The target is an SGNH hydrolase-type esterase domain-containing protein from Peptoniphilus, possibly just one domain of it.

Target sequence: MGKIVVNIVGDSIVNGNSFSKIESDKILFNNFGVNGEMSSNVLYRIDSLLDCDLLVLFYGLNDFLNGMSVDYVVENTEKILQKSKSKVLLCIPQMVNTKELRFIFNPEGINRKLEKLYDEYIKLNFNNFKILNFYYLLKEVELFDGIHPNEKTHEDMKKVFLEFLEVNYGFYK

Starting minibinder sequence: SAIADLEEEGAAASEGGVADPIYFLEAFRKGVEEGGLSEEERKRAYEIADRYFPKDARERLKRVMRRIEQ

The two are predicted to dock like this:
């Protein structure tokens, strides 16, 4: 019998150790991270990535860093949800470190958009998704540049991700 | 208290909101790690899980809870 197929689509954080090189006898993890991508870039290429048992979407930080609204991310996410016949896992990225991002206009606004993204995702009227909220679940976030997780935070994210899959979908590694 | 947190997360998850089993697990892990749950508290945590989660989710949840206790 074939493995459970999990397609992980998103930005540079998907390319980190949290989502790459996960070994499993029962689950095939396909990593489709592309550095710098926004929700719109993911939407553009998503059609070839929909054939899976679970579609994992991890984006939003690049949107907000480029000045896009929460509504922009939500609208692109709705379009993906409409296309997917499979279950979708919507990830909320971890917080940014505002003290390390003083060069960014209104870095506290990035974290408020992440909180609002969660608030908007829970309002979506679809029956094929769940939300994995890293912003809420990670107790201590260590970022090497105020945005990108270091190795420890990637390991924490990996643990949370795999526990979520087990508890919510029965996908046992 | 750890038990109060678990009751809150269980209730929220049972209402079909965004609070799902993962938040219950996080509250349980915190309780075990920060002070250790007494035998009575651990029993109570499993009873809360039984009360609020459907059969399939409950069994997966308890499996992970047992792993956390190790």

Every structure and outcome here comes from computed models of the complex and how their interfaces score, not from measurement.

What does V64R, in the binder's fourth helix, do to the starting design?

Prediction: It is inferior by the score. V64 packs against the target's E163, E166 and V167, whereas the arginine variant has no reliable binding pose. Despite the nearby acids, a long, charged side chain probably fits this space poorly.

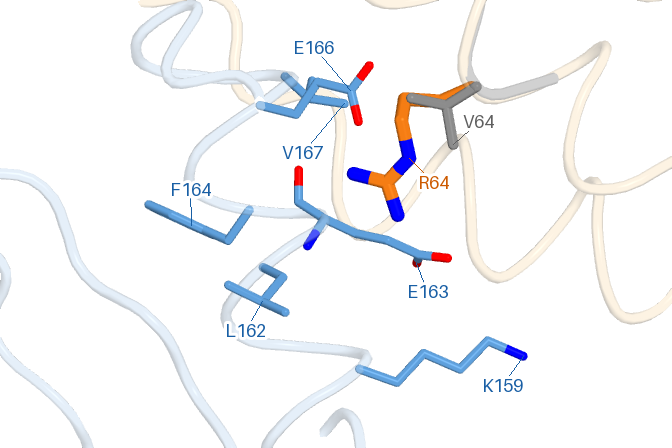
V64R overlaid on the earlier pose near the target's E163, E166 and V167, with the old side chain gray, the new one orange and target residues blue. Throughout, dashed lines are the polar contacts of just the one model drawn; a bond that most other predictions lack is treated as absent in the text.

How about V64H at the same position?

Prediction: This too is inferior by the score. Valine's contacts give way to an uncertain pose. Histidine and arginine are both larger and more polar than valine, suggesting that the site prefers something compact and nonpolar.

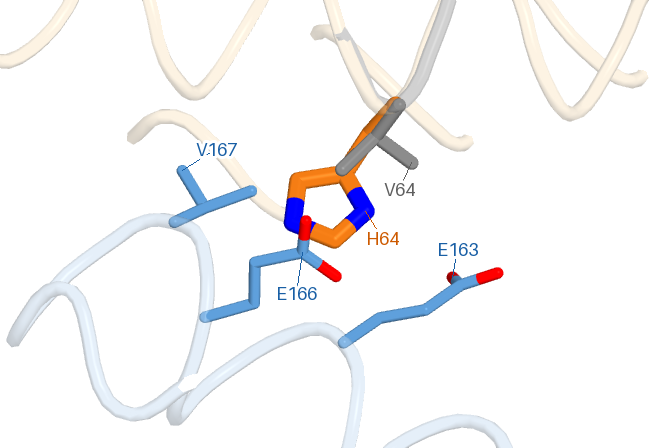
V64H overlaid on the earlier pose, beside the target's E163, E166 and V167.

What follows from P21K, in the binder's second helix?

Prediction: By the score, the variant is inferior. P21 rests on the target's V167, and with lysine the binder cannot be placed confidently. Proline may supply both a small nonpolar surface and a rigid start to the helix.

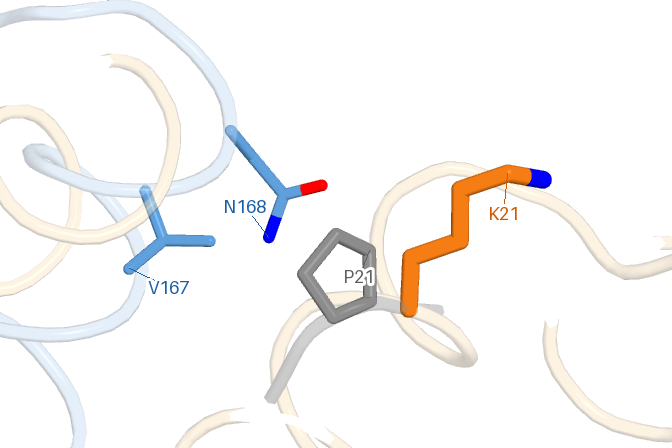
P21K overlaid on the earlier pose, near the target's V167 and N168.

And P21L together with K30W, both in the second helix?

Prediction: The pair is inferior by the score. The binder originally has P21 against the target's V167 and K30 grazing its K139; the variant has no dependable pose. Leucine keeps position 21 nonpolar but lacks proline's ring, though the tryptophan could equally be responsible.

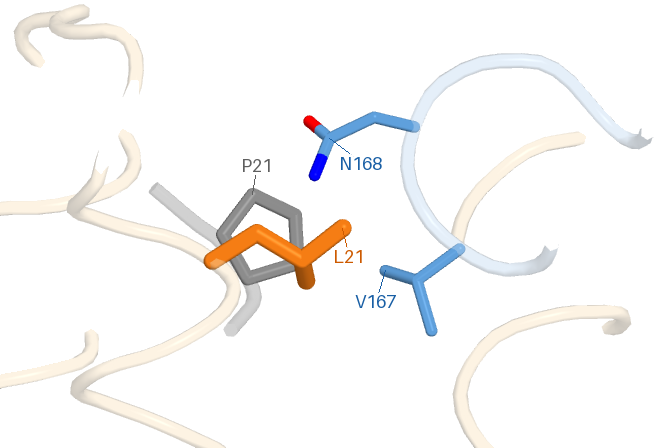
P21L overlaid on the earlier pose, near the target's V167 and N168.

What if the binder takes D20M in a loop, E26I in the second helix and R60K in the fourth?

Prediction: The score rates this inferior. In the incumbent, the best design so far, D20 packs on the target's F164, while E26 touches L137 and forms a salt bridge with K139. R60 hydrogen-bonds to the backbone of E166 and V167 and lies against V167 and G170. No trustworthy pose remains, and the three mutations cannot be separated.

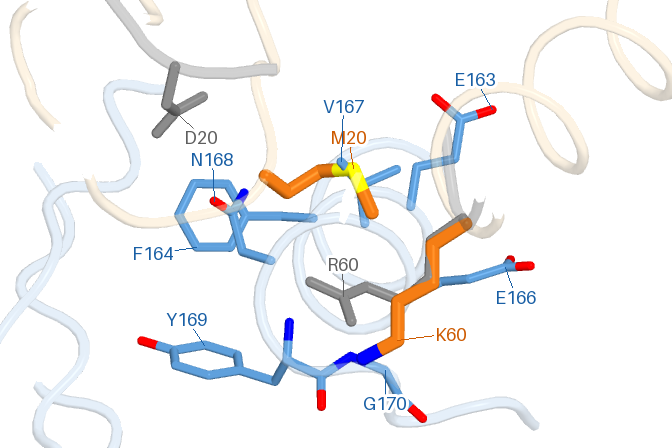
R60K and D20M overlaid on the earlier pose, by the target's F164, E166, V167 and G170.

How does L25V fare in the second helix?

Prediction: It is about level by the score, and is not kept. L25 packs on the target's V167, while the shorter valine only brushes V167 and E163. Close packing here seems dispensable.

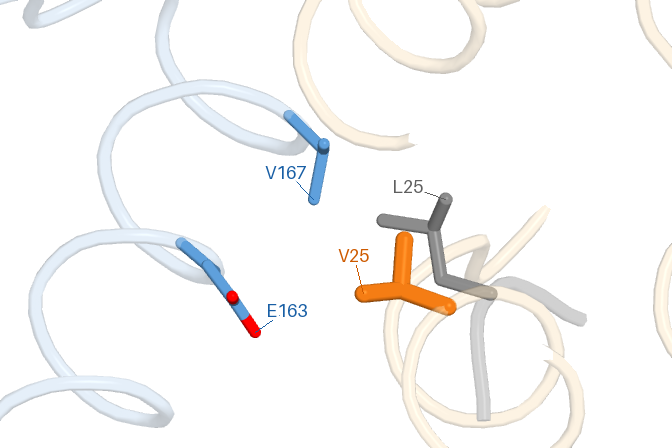
L25V beside the target's E163 and V167.

What comes of Y23W in the second helix, with R60D and V64P in the fourth?

Prediction: The combination is inferior by the score. Y23 lies against the target's Y136 and L137, and R60 and V64 against the stretch around E166, but the variant's placement is uncertain. Proline could disrupt the helix and aspartate could repel E166, although neither is tested alone.

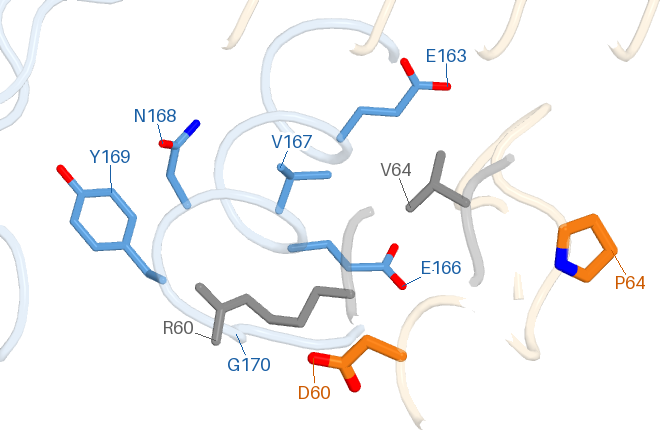
R60D and V64P overlaid on the earlier pose, near the target's E163, E166 and V167.

Suppose the binder takes I22A in the second helix and R67A in the fourth?

Prediction: By the score, that is inferior. I22 packs against the target's L137, E163 and F164, and R67 pairs with E166. Alanine offers neither the bulk nor the charge, and no convincing pose emerges. Either loss might account for it.

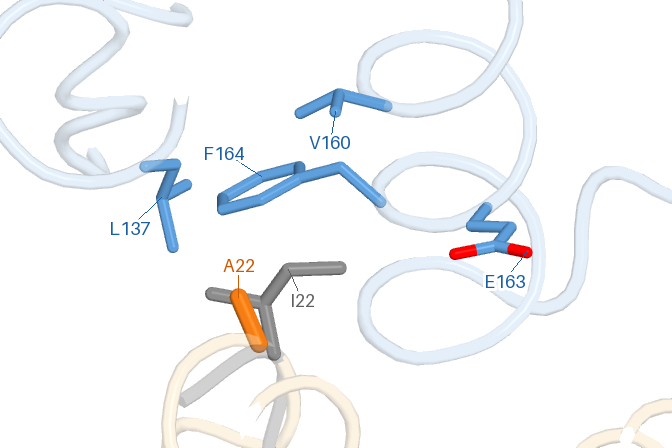
I22A overlaid on the earlier pose, facing the target's L137, V160, E163 and F164.

What about V18Y, in the loop before the second helix?

Prediction: The score is essentially unchanged, and the incumbent stays. V18 touches the target's I122, whereas tyrosine finds no lasting partner. That contact probably contributes little.

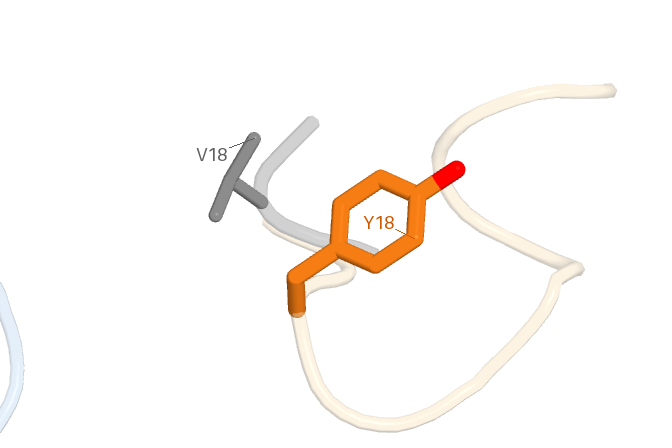
V18Y with the old binder overlaid on the new pose and no target residue close enough to draw.

How does the binder respond to A19M in that loop, plus E26W and R60L in the second and fourth helices?

Prediction: It is inferior by the score. A19 has no regular partner, but tryptophan cannot reproduce E26's salt bridge to the target's K139, nor leucine an arginine's side-chain hydrogen bonds. The pose becomes unreliable, with no single mutation identifiable as the cause.

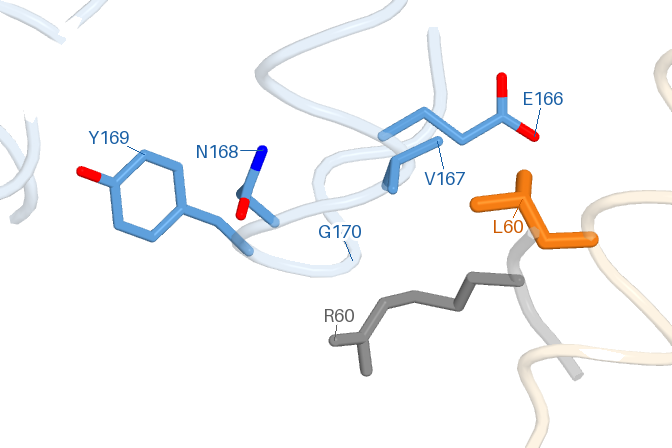
R60L overlaid on the earlier pose, near the target's E166, V167 and G170.

What does Y23R do in the second helix?

Prediction: The score marks it inferior. Y23 packs against the target's Y136 and L137, and arginine leaves the binder without a well-defined pose. A flexible, charged chain is probably a poor substitute for an aromatic ring on this hydrophobic patch.

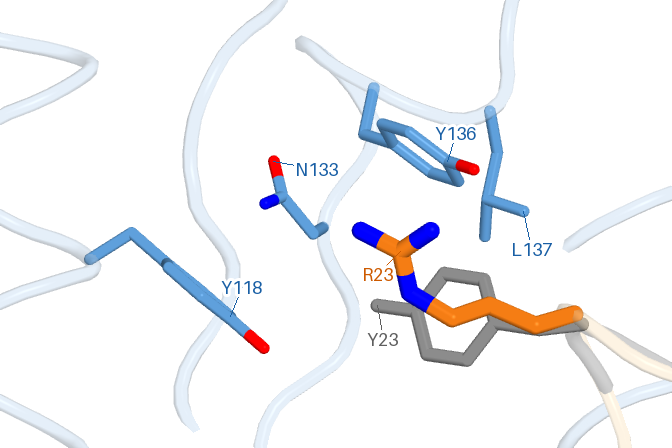
Y23R overlaid on the earlier pose, near the target's Y118, N133, Y136 and L137.

And A57V, in the fourth helix?

Prediction: It is superior by the score and becomes the incumbent. A57 makes no consistent contact, while valine just reaches the target's V167. The added nonpolar surface may help, though so light a touch is only a partial explanation.

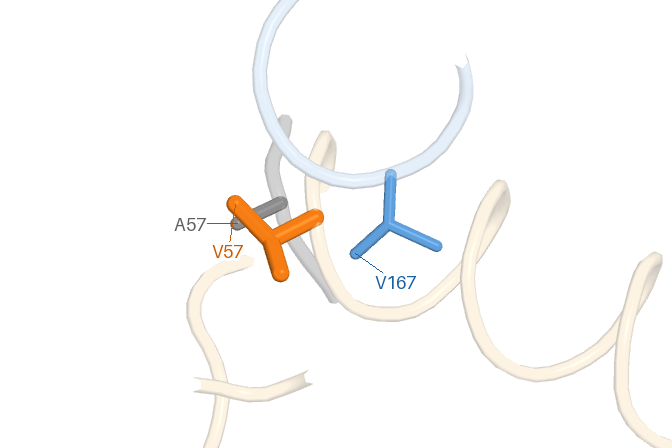
A57V beside the target's V167.

With V57 in place, what happens on adding V18N in the loop, R44E in the third helix and R60N in the fourth?

Prediction: The trio is superior by the score, and all three carry forward. In the incumbent, V18 packs on the target's Y118 and makes a backbone hydrogen bond to it; N18 lies against I122 instead. Position 44 has no steady contact before or after. N60 keeps the hydrogen bond to E166's backbone and the packing on V167, but loses the bond to V167 and the contact with G170. Arginine is thus not essential at 60, though the credit cannot be apportioned.

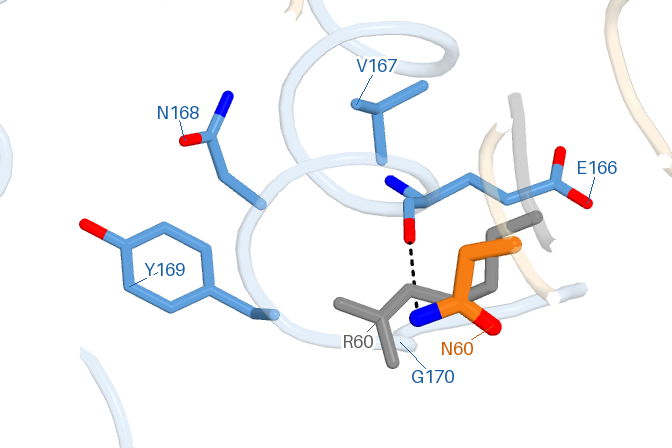
R60N beside the target's E166, V167 and G170.

What is the effect of G36L, in the loop after the second helix?

Prediction: By the score it is superior, and it joins the incumbent. Neither glycine nor leucine steadily touches the target. Elsewhere, binder N18 loses the target's I122 and binder L61 loses its V167, so the contacts do not explain the gain.

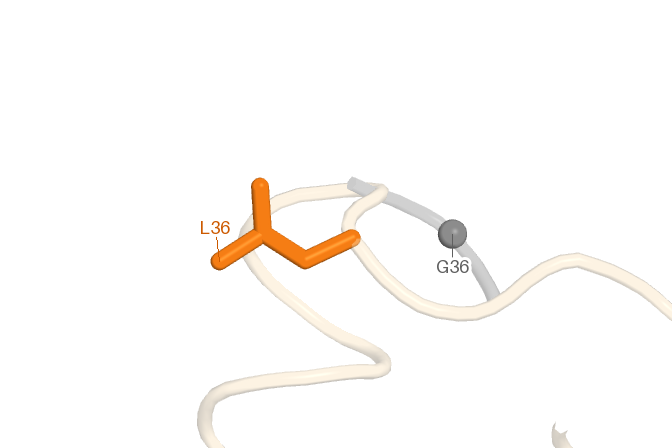
G36L with the old binder overlaid on the new pose and no target residue close enough to draw.

What if L25V returns, now with its second-helix neighbor E26S?

Prediction: Together they are superior by the score, and both are kept. In this incumbent, L25 packs on the target's E163 and E26 sits close to that same acid. V25 only skims E163 and V167, and S26 skims L137. Binder N18, D20 and I22 gain packing on the target's I122, F164 and E163 respectively, while N60 loses its packing on V167. Relief of charge repulsion is plausible, since L25V alone was neutral, but that was in an earlier design.

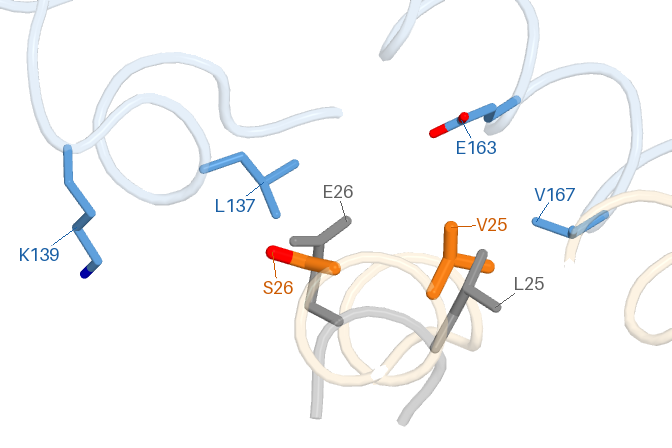
L25V and E26S near the target's L137, K139, E163 and V167.

How does I22A fare on its own, in the second helix of this incumbent?

Prediction: It is far inferior by the score. Of I22's three target partners, L137, E163 and F164, alanine retains only F164. Binder P21 gains contact with the target's N168, but D20 loses its hydrogen bond there, and R29 moves away from the target's K159. Isoleucine's bulk appears to anchor the helix.

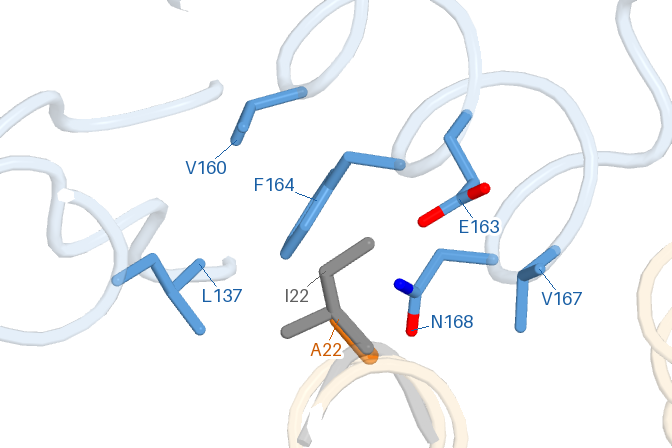
I22A facing the target's L137, V160, E163 and F164.

The best design overall carries V18N, L25V, E26S, G36L, R44E, A57V and R60N. It is far superior to the start by the score, and its predicted interface is confident.

Final sequence: SAIADLEEEGAAASEGGNADPIYFVSAFRKGVEEGLLSEEERKEAYEIADRYFPKDVRENLKRVMRRIEQ

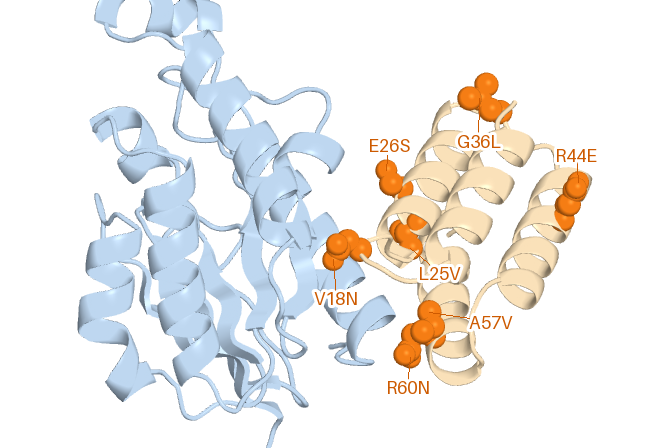
The final complex, with the target pale blue, the binder pale orange and side chains that differ from the start as orange spheres.

So what does this target want? The predictions favor a hydrophobic center on the binder: bulky I22 against the target's L137, E163 and F164, aromatic Y23 on Y136 and L137, and compact P21 and V64 on V167, joined there by L61. Valine at 57 is also favored.

Around that center, the modelled binder pairs R29 with the target's E163, and R63 and R67 with its E166, while D20 hydrogen-bonds to N168 and N60 to E166's backbone. These polar contacts are not tested singly. Positions 18 and 25 look tolerant, and a small neutral residue at 26 appears to suit the neighborhood of E163. The predictions argue against shrinking I22, putting a positive charge at 21 or 23, or placing a larger polar side chain at 64.